The target is a stress-response A/B barrel domain-containing protein from rosids, and the sequence used here may be a single domain of it.

Target sequence: MATSGFKHLVVVKFKEDAKVDEILKGLENLVSQIDSVKSFEWGEDNESHEMLRQGFTHAFSMTFENKDAYVSFTGHPLHVEFSAAFTAVIDKIVVMDFTVAAVKSPVVVAP

Starting design, a 64-residue minibinder: QSERELLEEVYREIEKIGLDRIDPVTIEFGMAKISQFFANGLPKQARIYAKAFIKNLRKVVANQ

Here is the predicted structure of the unmutated complex.
């Protein structure tokens, strides 16, 4: 039985002088210490045409069991500290928070 | 401390740092995060965030 999830999706462009490698490492460390984060992925967009990408460079995706788990995560001391540092070094950002509405079943690969 | 009082306090601290030295997008997003903490019933976390946000802004400006 599939469990409904809650997704926190962030698309960002960092300021030119941001220490992006340190920010990403800090985020990975943060996520590893907070059990409510059920999955975490991030990537740098080196693929999209500039007009499609709109100047954004990085995306982050976190999945939670439900909205309450996400709200609890936002209030966790480690997240509060990280978020304050992160806010100071963004050039532009889009945040989407949503209950997952559709899930495609995994494709089973036969041996 | 009410949401309005905290936002006013944060803005005054930003003015002390220098409005012309901080990206308006950074200010707008930081203020929105504070409001979101209140909307989620986390006023204590809003205050902790606000203090840390100002500390980080000072660091960024000092390294300019």
């Amino acid at each position: 039985m599939a469990t409904s999830g809650f997704k926190h999706l962030v698309v960002v462009k960092f300021k030119e002088d941001a220490k992006v490698d340190e920010i990403l490492k800090g985020l990975e460390n943060l996520v590893s210490q907070i059990d409510s984060v059920k999955s975490f992925e991030w990537g740098e967009d080196n693929e999209s045409h500039e007009m499609l990408r709109q100047g954004f460079t990085h995306a982050f995706s976190m999945t939670f069991e439900n909205k309450d788990a996400y709200v609890s995560f936002t209030g966790h001391p480690l997240h509060v500290e990280f978020s304050a540092a992160f806010t100071a070094v963004i050039d532009k950002i889009v945040v989407m928070d949503f209950t997952v509405a559709a899930v495609k079943s995994p494709v089973v690969v036969a041996p | 401390q009410s949401e309005r009082e905290l936002l006013e306090e944060v803005y005054r601290e930003i003015e002390k740092i220098g409005l012309d030295r901080i990206d308006p997008v950074t200010i707008e997003f930081g203020m929105a995060k504070i409001s979101q903490f209140f909307a989620n019933g986390l006023p204590k976390q809003a205050r902790i965030y606000a203090k840390a946000f100002i500390k980080n802004l000072r660091k960024v400006v000092a390294n300019q």

The site is a largely helical stretch of the target from V71 to V89, continuing through I90 into a strand that carries D91, K92, I93 and V95. Target K15 lies on a nearby loop. The binder faces this surface mainly with its second and third helices. All structures and outcomes here are computed, with designs scored at their predicted interface, and none is measured. Each trial modifies the working design, the best so far, and is compared with it.

## Trial 1: Q45L

Q45L is predicted to diminish binding sharply. On binder helix 3, Q45 rests against target G75 and V80. Leucine keeps only G75, and binder F37 and I48 also lose V80, which seems to outweigh new contacts at binder T26. The starting design stays.

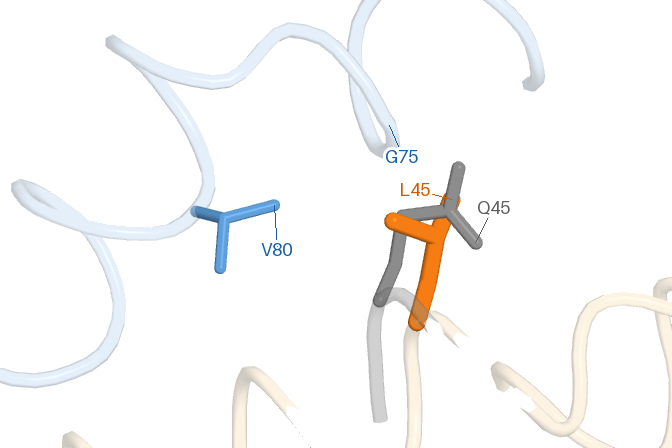
Q45L beside target G75 and V80, with the old side chain in gray, the new one in orange and target residues in blue. Throughout, dashed lines are the polar contacts of just the one model drawn; the text goes by what most predictions agree on, which may be fewer bonds.

## Trial 2: F29M+F53N

F29M+F53N scores far below the working design and is dropped. On helix 2, F29 spans target T87, I90, I93 and V95, whereas methionine misses V95. On helix 3, asparagine only grazes target T87, where F53 packs. Binder T26 and L57 also lose target A88. Reduced hydrophobic packing is the likely cost, though neither substitution is isolated.

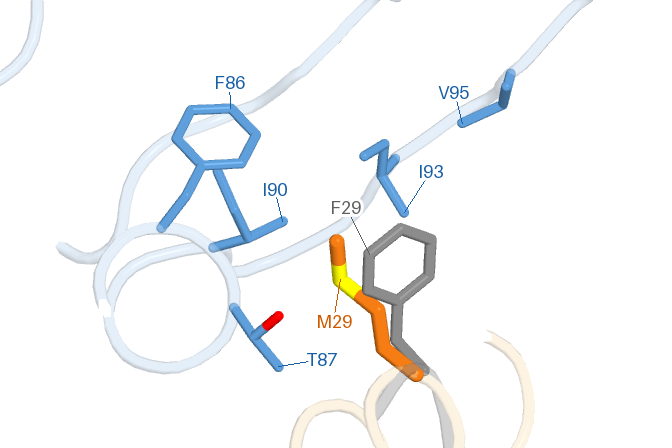
F29M with target F86, T87, I90, I93 and V95.

## Trial 3: T26S

T26S is predicted to boost binding. This helix 2 position trades packing against target A88 for a hydrogen bond to the T87 backbone, while binder V25 gains target I90 and D91. Removing threonine's methyl group may let the helix settle closer. T26S enters the working design.

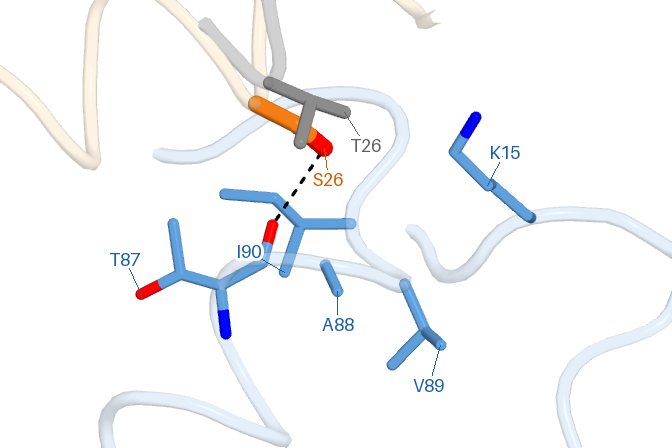
T26S with target K15, T87, A88, V89 and I90.

## Trial 4: Q45L

Q45L, now alongside S26, again underperforms badly in silico. Binder positions 37, 45 and 48 lose target V80 as before, although binder Y49 picks it up. The repeat suggests that branched leucine disturbs the packing around this valine, despite being more hydrophobic. Q45 stays.

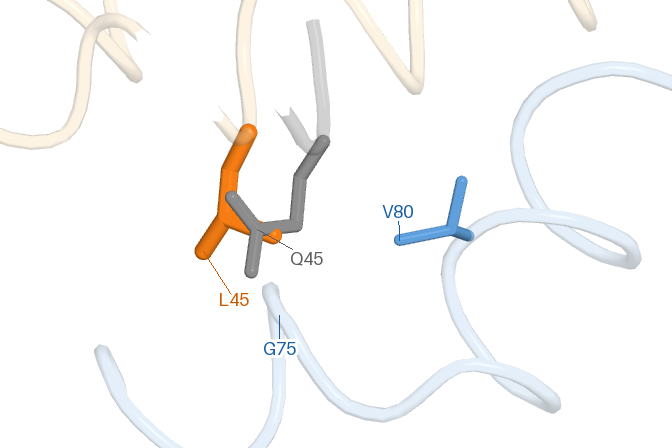
Q45L with target G75 and V80.

## Trial 5: Y49F

Y49F outperforms the working design in silico and is carried forward. The ring on helix 3 still lies against target S83 and A84 but gives up its hydrogen bond to T87. Binder S26 gains one to the target's I90 backbone. The tyrosine hydroxyl may not repay the cost of shedding its water.

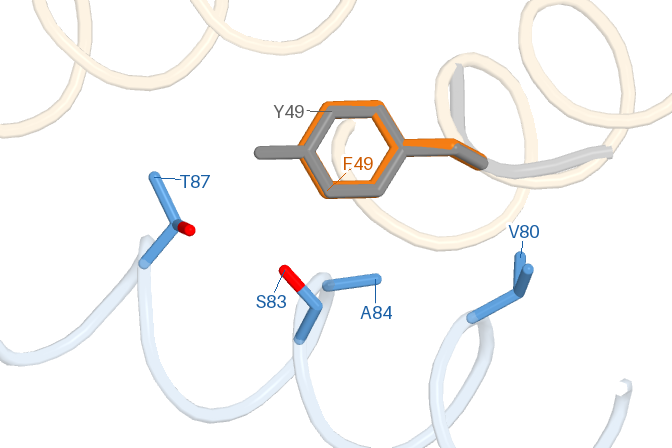
Y49F with target V80, S83, A84 and T87.

## Trial 6: I48M

I48M is predicted to be harmless but brings no gain. The helix 3 side chain shifts from target V80 to P77, and binder S26 adds a hydrogen bond to the target's A88 backbone. The exchange appears roughly even, and I48 stays.

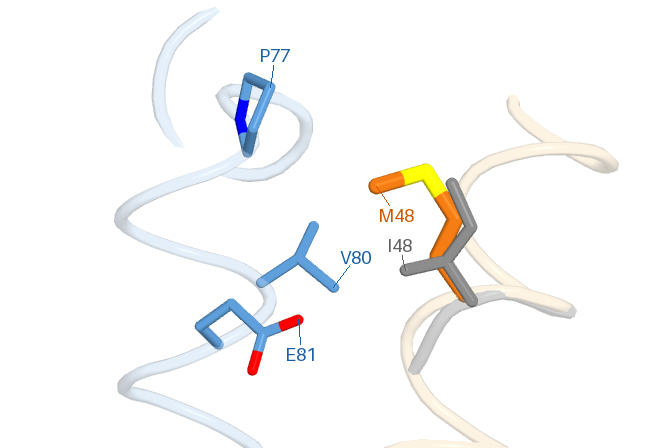
I48M with target P77, V80 and E81.

## Trial 7: A52L

A52L scores level with the working design and is not kept. Alanine on helix 3 hardly reaches target E81 and A84, while leucine packs against E81. Placing a hydrocarbon beside a charged residue probably offers little reward.

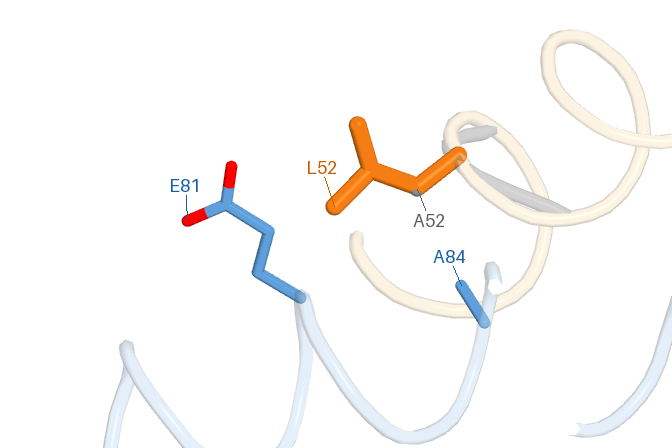
A52L with target E81 and A84.

## Trial 8: V25A+L42F

V25A+L42F is expected neither to help nor to hurt. Alanine on helix 2 gives up most of valine's contact with target I90 and D91. In the binder loop, phenylalanine lies against target V71 and G75, which leucine only brushes. The changes may cancel, or both may matter little. Neither is kept.

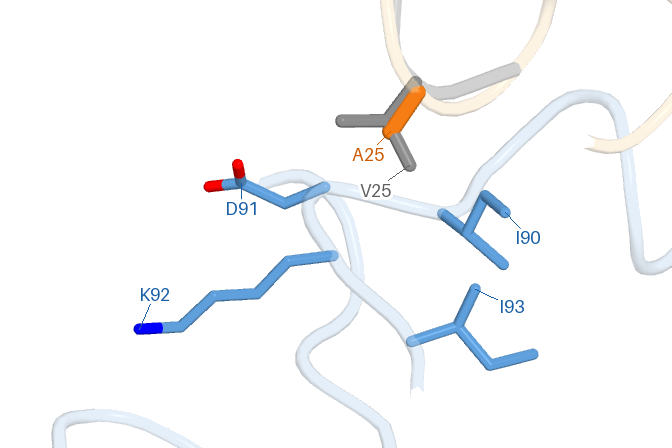
V25A with target I90, D91, K92 and I93.

## Trial 9: Q45E

Q45E leaves predicted binding about unchanged, so Q45 stays. Glutamate has nearly the shape of glutamine and retains both target G75 and V80. Set beside the leucine results, this suggests that shape matters more than charge here.

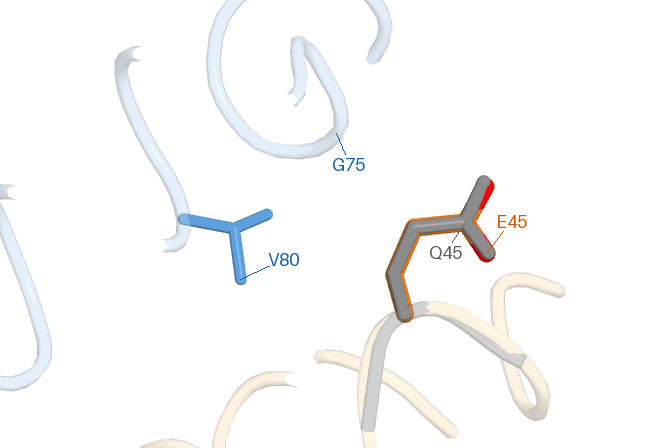
Q45E with target G75 and V80.

## Trial 10: K33Q+F37Y

K33Q+F37Y performs on a par with the working design in silico. On helix 2, glutamine keeps lysine's hydrogen bond to target S83 and adds one to T87. Tyrosine stays against target T74 and bonds to its backbone, but loses V80. The added polar contacts bring no evident net gain, and the pair is set aside.

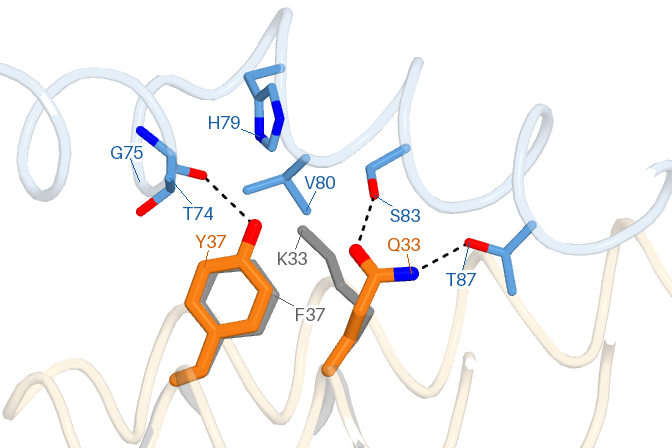
K33Q+F37Y with target T74, G75, H79, V80, S83 and T87.

## Trial 11: L42H+A52W

L42H+A52W is predicted to be very harmful and is dropped. Both original residues make only marginal contact. Histidine forms hydrogen bonds with target T74 and the V71 backbone, and tryptophan leans on target E81, while binder N56 loses target A84. These contacts do not explain so large a decline.

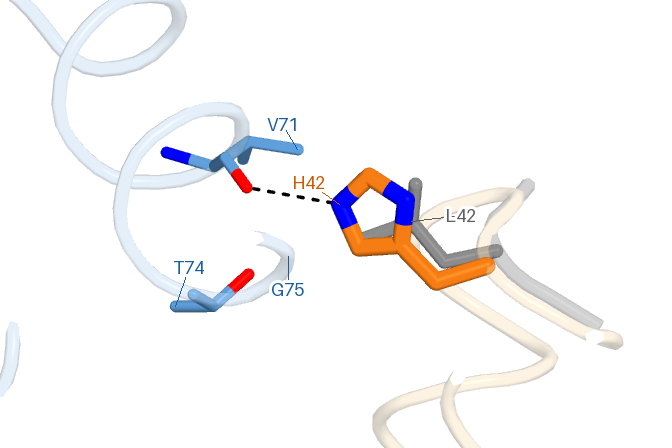
L42H with target V71, T74 and G75.

## Trial 12: L42K+N56A

L42K+N56A scores below the working design and is not kept. Lysine, like leucine, hardly meets the target. On helix 3, N56 sits against target A84 and A85, which alanine scarcely reaches. That lost packing is a plausible cause, though the new charge may contribute.

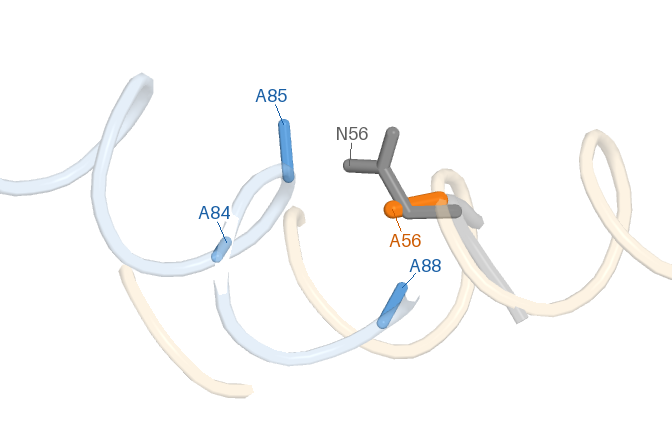
N56A with target A84, A85 and A88.

## Trial 13: F29I

F29I is expected to hurt binding. Isoleucine keeps target T87, I90 and I93 but, like methionine, misses V95. Binder V25 also loses target I90 and D91, and binder S26 loses its bond to the target's T87 backbone. The phenyl ring seems to fill this hydrophobic patch better, and F29 stays.

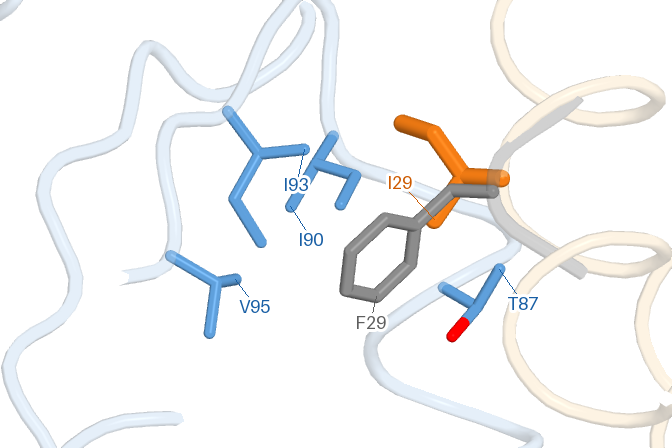
F29I with target T87, I90, I93 and V95.

## Trial 14: F49D

F49D is predicted to diminish binding greatly. Aspartate abandons the ring's contacts with target S83 and A84, and binder F37 and Q45 lose target V80. A short, charged side chain is probably a poor cover for this uncharged patch, even with new hydrogen bonds from binder K33. F49 stays.

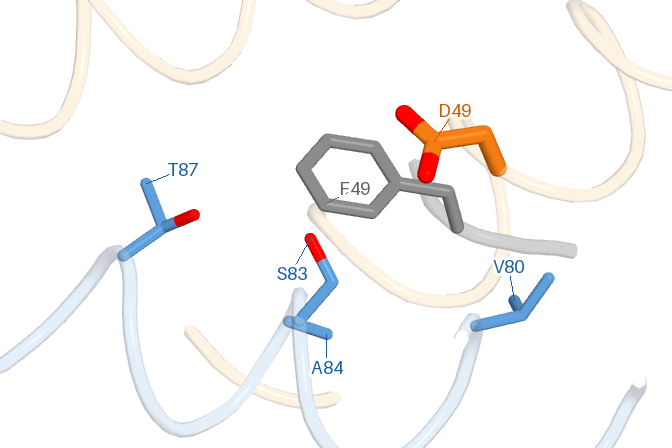
F49D with target V80, S83, A84 and T87.

## Trial 15: D23I+V25H

D23I+V25H scores about the same as the working design and is set aside. In a binder loop, D23 puts a negative charge near target D91, whereas isoleucine packs against target K15 and D91. Histidine exchanges valine's contacts with target I90 and D91 for K92, and binder S26 loses its bond to target I90. These losses may offset any relief of repulsion.

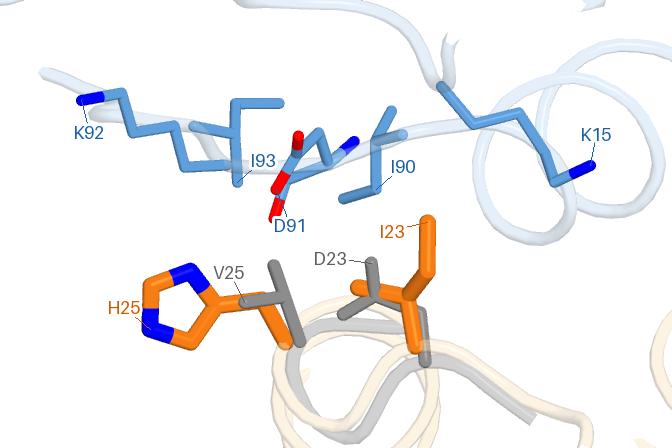
D23I+V25H with target K15, I90, D91, K92 and I93.

## Trial 16: V25D+F37E

V25D+F37E underperforms severely in silico and is dropped. The binder cannot be placed reliably, so its new contacts are unknown. In the working design, V25 meets target I90 and D91, and F37 meets target T74 and V80. Carboxylates would plausibly spoil both patches, with the aspartate also repelling target D91.

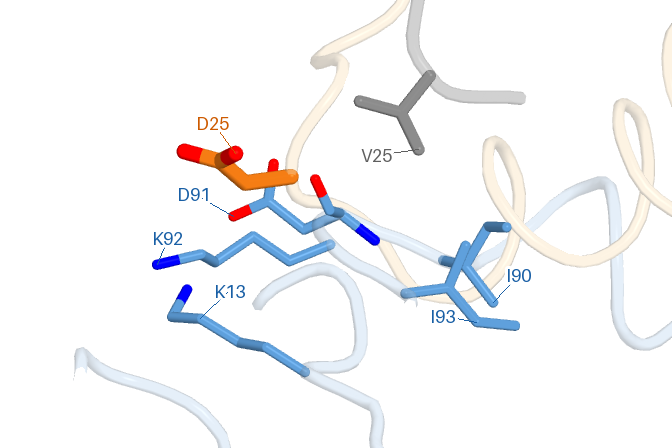
V25D, overlaid on the working design's pose, with target K13, I90, D91, K92 and I93.

## Trial 17: D23F+F49Y

D23F+F49Y is predicted to be neutral. Phenylalanine removes the charge near target D91 and rests against it and K15. Tyrosine restores the hydrogen bond to target T87. Since Y49F alone scores as a gain, a benefit at position 23 may be masking the cost of reversing it. The working design is unchanged.

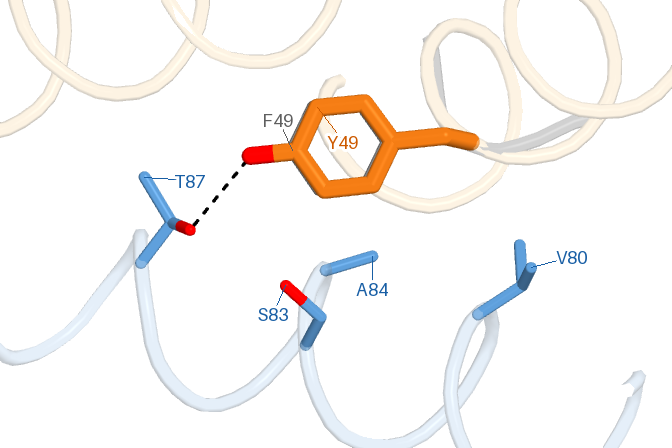
F49Y with target V80, S83, A84 and T87.

## Trial 18: F37M+F53Q

F37M+F53Q scores far below the working design and is discarded. Methionine only skims target T74 and V80, where F37 packs, and glutamine loses the contact of F53 with target T87. Binder Q45 also comes away from target V80. Losing aromatic bulk on both helices is the likely cause, with each substitution's share unresolved.

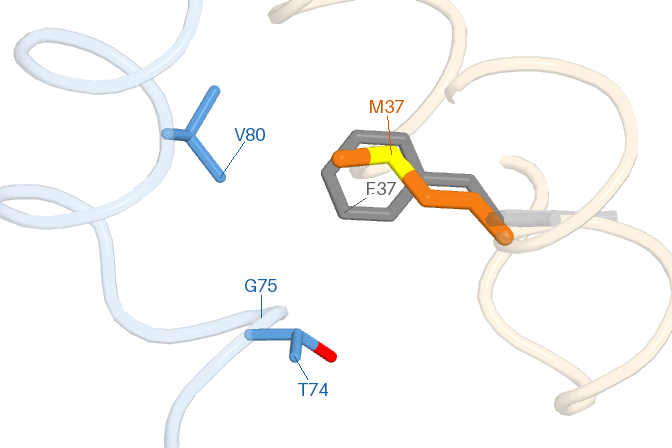
F37M with target T74, G75 and V80.

## Trial 19: D23S+A39E

D23S+A39E is predicted to be helpful, and both substitutions are carried forward. Serine removes the like charge near target D91 and forms a hydrogen bond to the I90 backbone. Binder V25 gains target K92, and binder S26 bonds to the target's A88 backbone. Position 39 on helix 2 has no consistent target contact before or after. D23S is therefore the likelier contributor, but no variant isolates it.

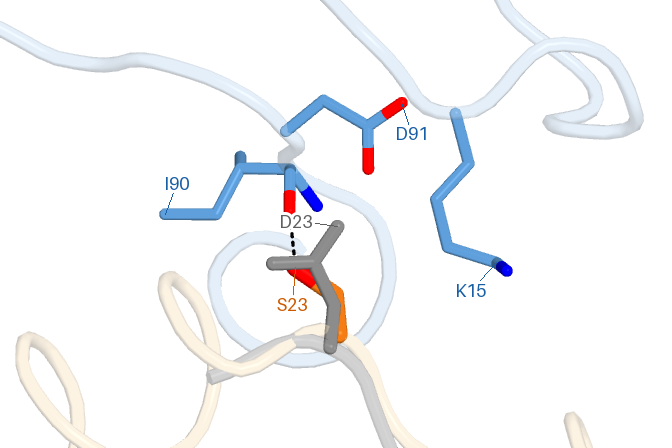
D23S with target K15, I90 and D91.

## Final design

The best design of the series carries D23S+T26S+A39E+Y49F. It scores far above the start, and its interface is predicted with confidence.

Final sequence: QSERELLEEVYREIEKIGLDRISPVSIEFGMAKISQFFENGLPKQARIFAKAFIKNLRKVVANQ

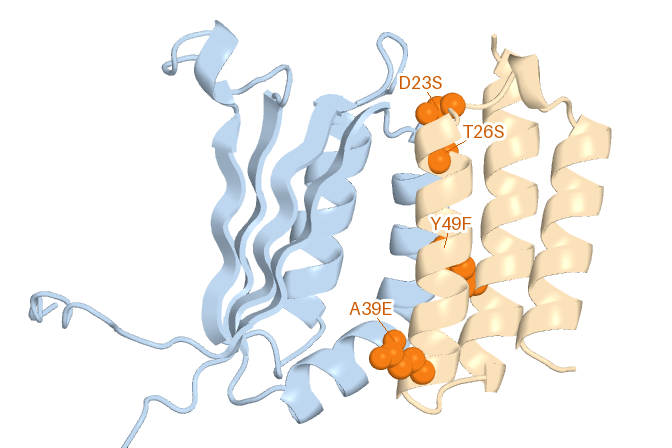
The final complex, with the target in pale blue, the binder in pale orange and side chains that differ from the start as orange spheres.

## What the target wants

The predictions favor an aromatic core on the binder. F29 covers the target patch of T87, I90, I93 and V95, F37 covers target T74 and V80, F49 covers target S83 and A84, and F53 covers target T87 and A88. Single substitutions support phenylalanine at 29 and 49. The evidence at 37 and 53 comes from pairs, in one of which tyrosine is tolerated at 37.

Beside this core, the predictions favor small polar residues, serine at binder positions 26 and probably 23, that bond to the target backbone at T87, A88 and I90. Binder position 45 suits glutamine or glutamate against target G75 and V80, and binder N56 appears useful against target A84 and A85. Binder positions 25, 33, 42, 48 and 52 accept some changes without net gain.

The predictions argue against leucine at binder position 45, smaller or charged replacements for the core rings, and the combination L42H+A52W. An acidic residue near target D91 is probably also best avoided. Extra hydrogen bonds alone do not reliably improve predicted binding, so preserving the core packing comes first.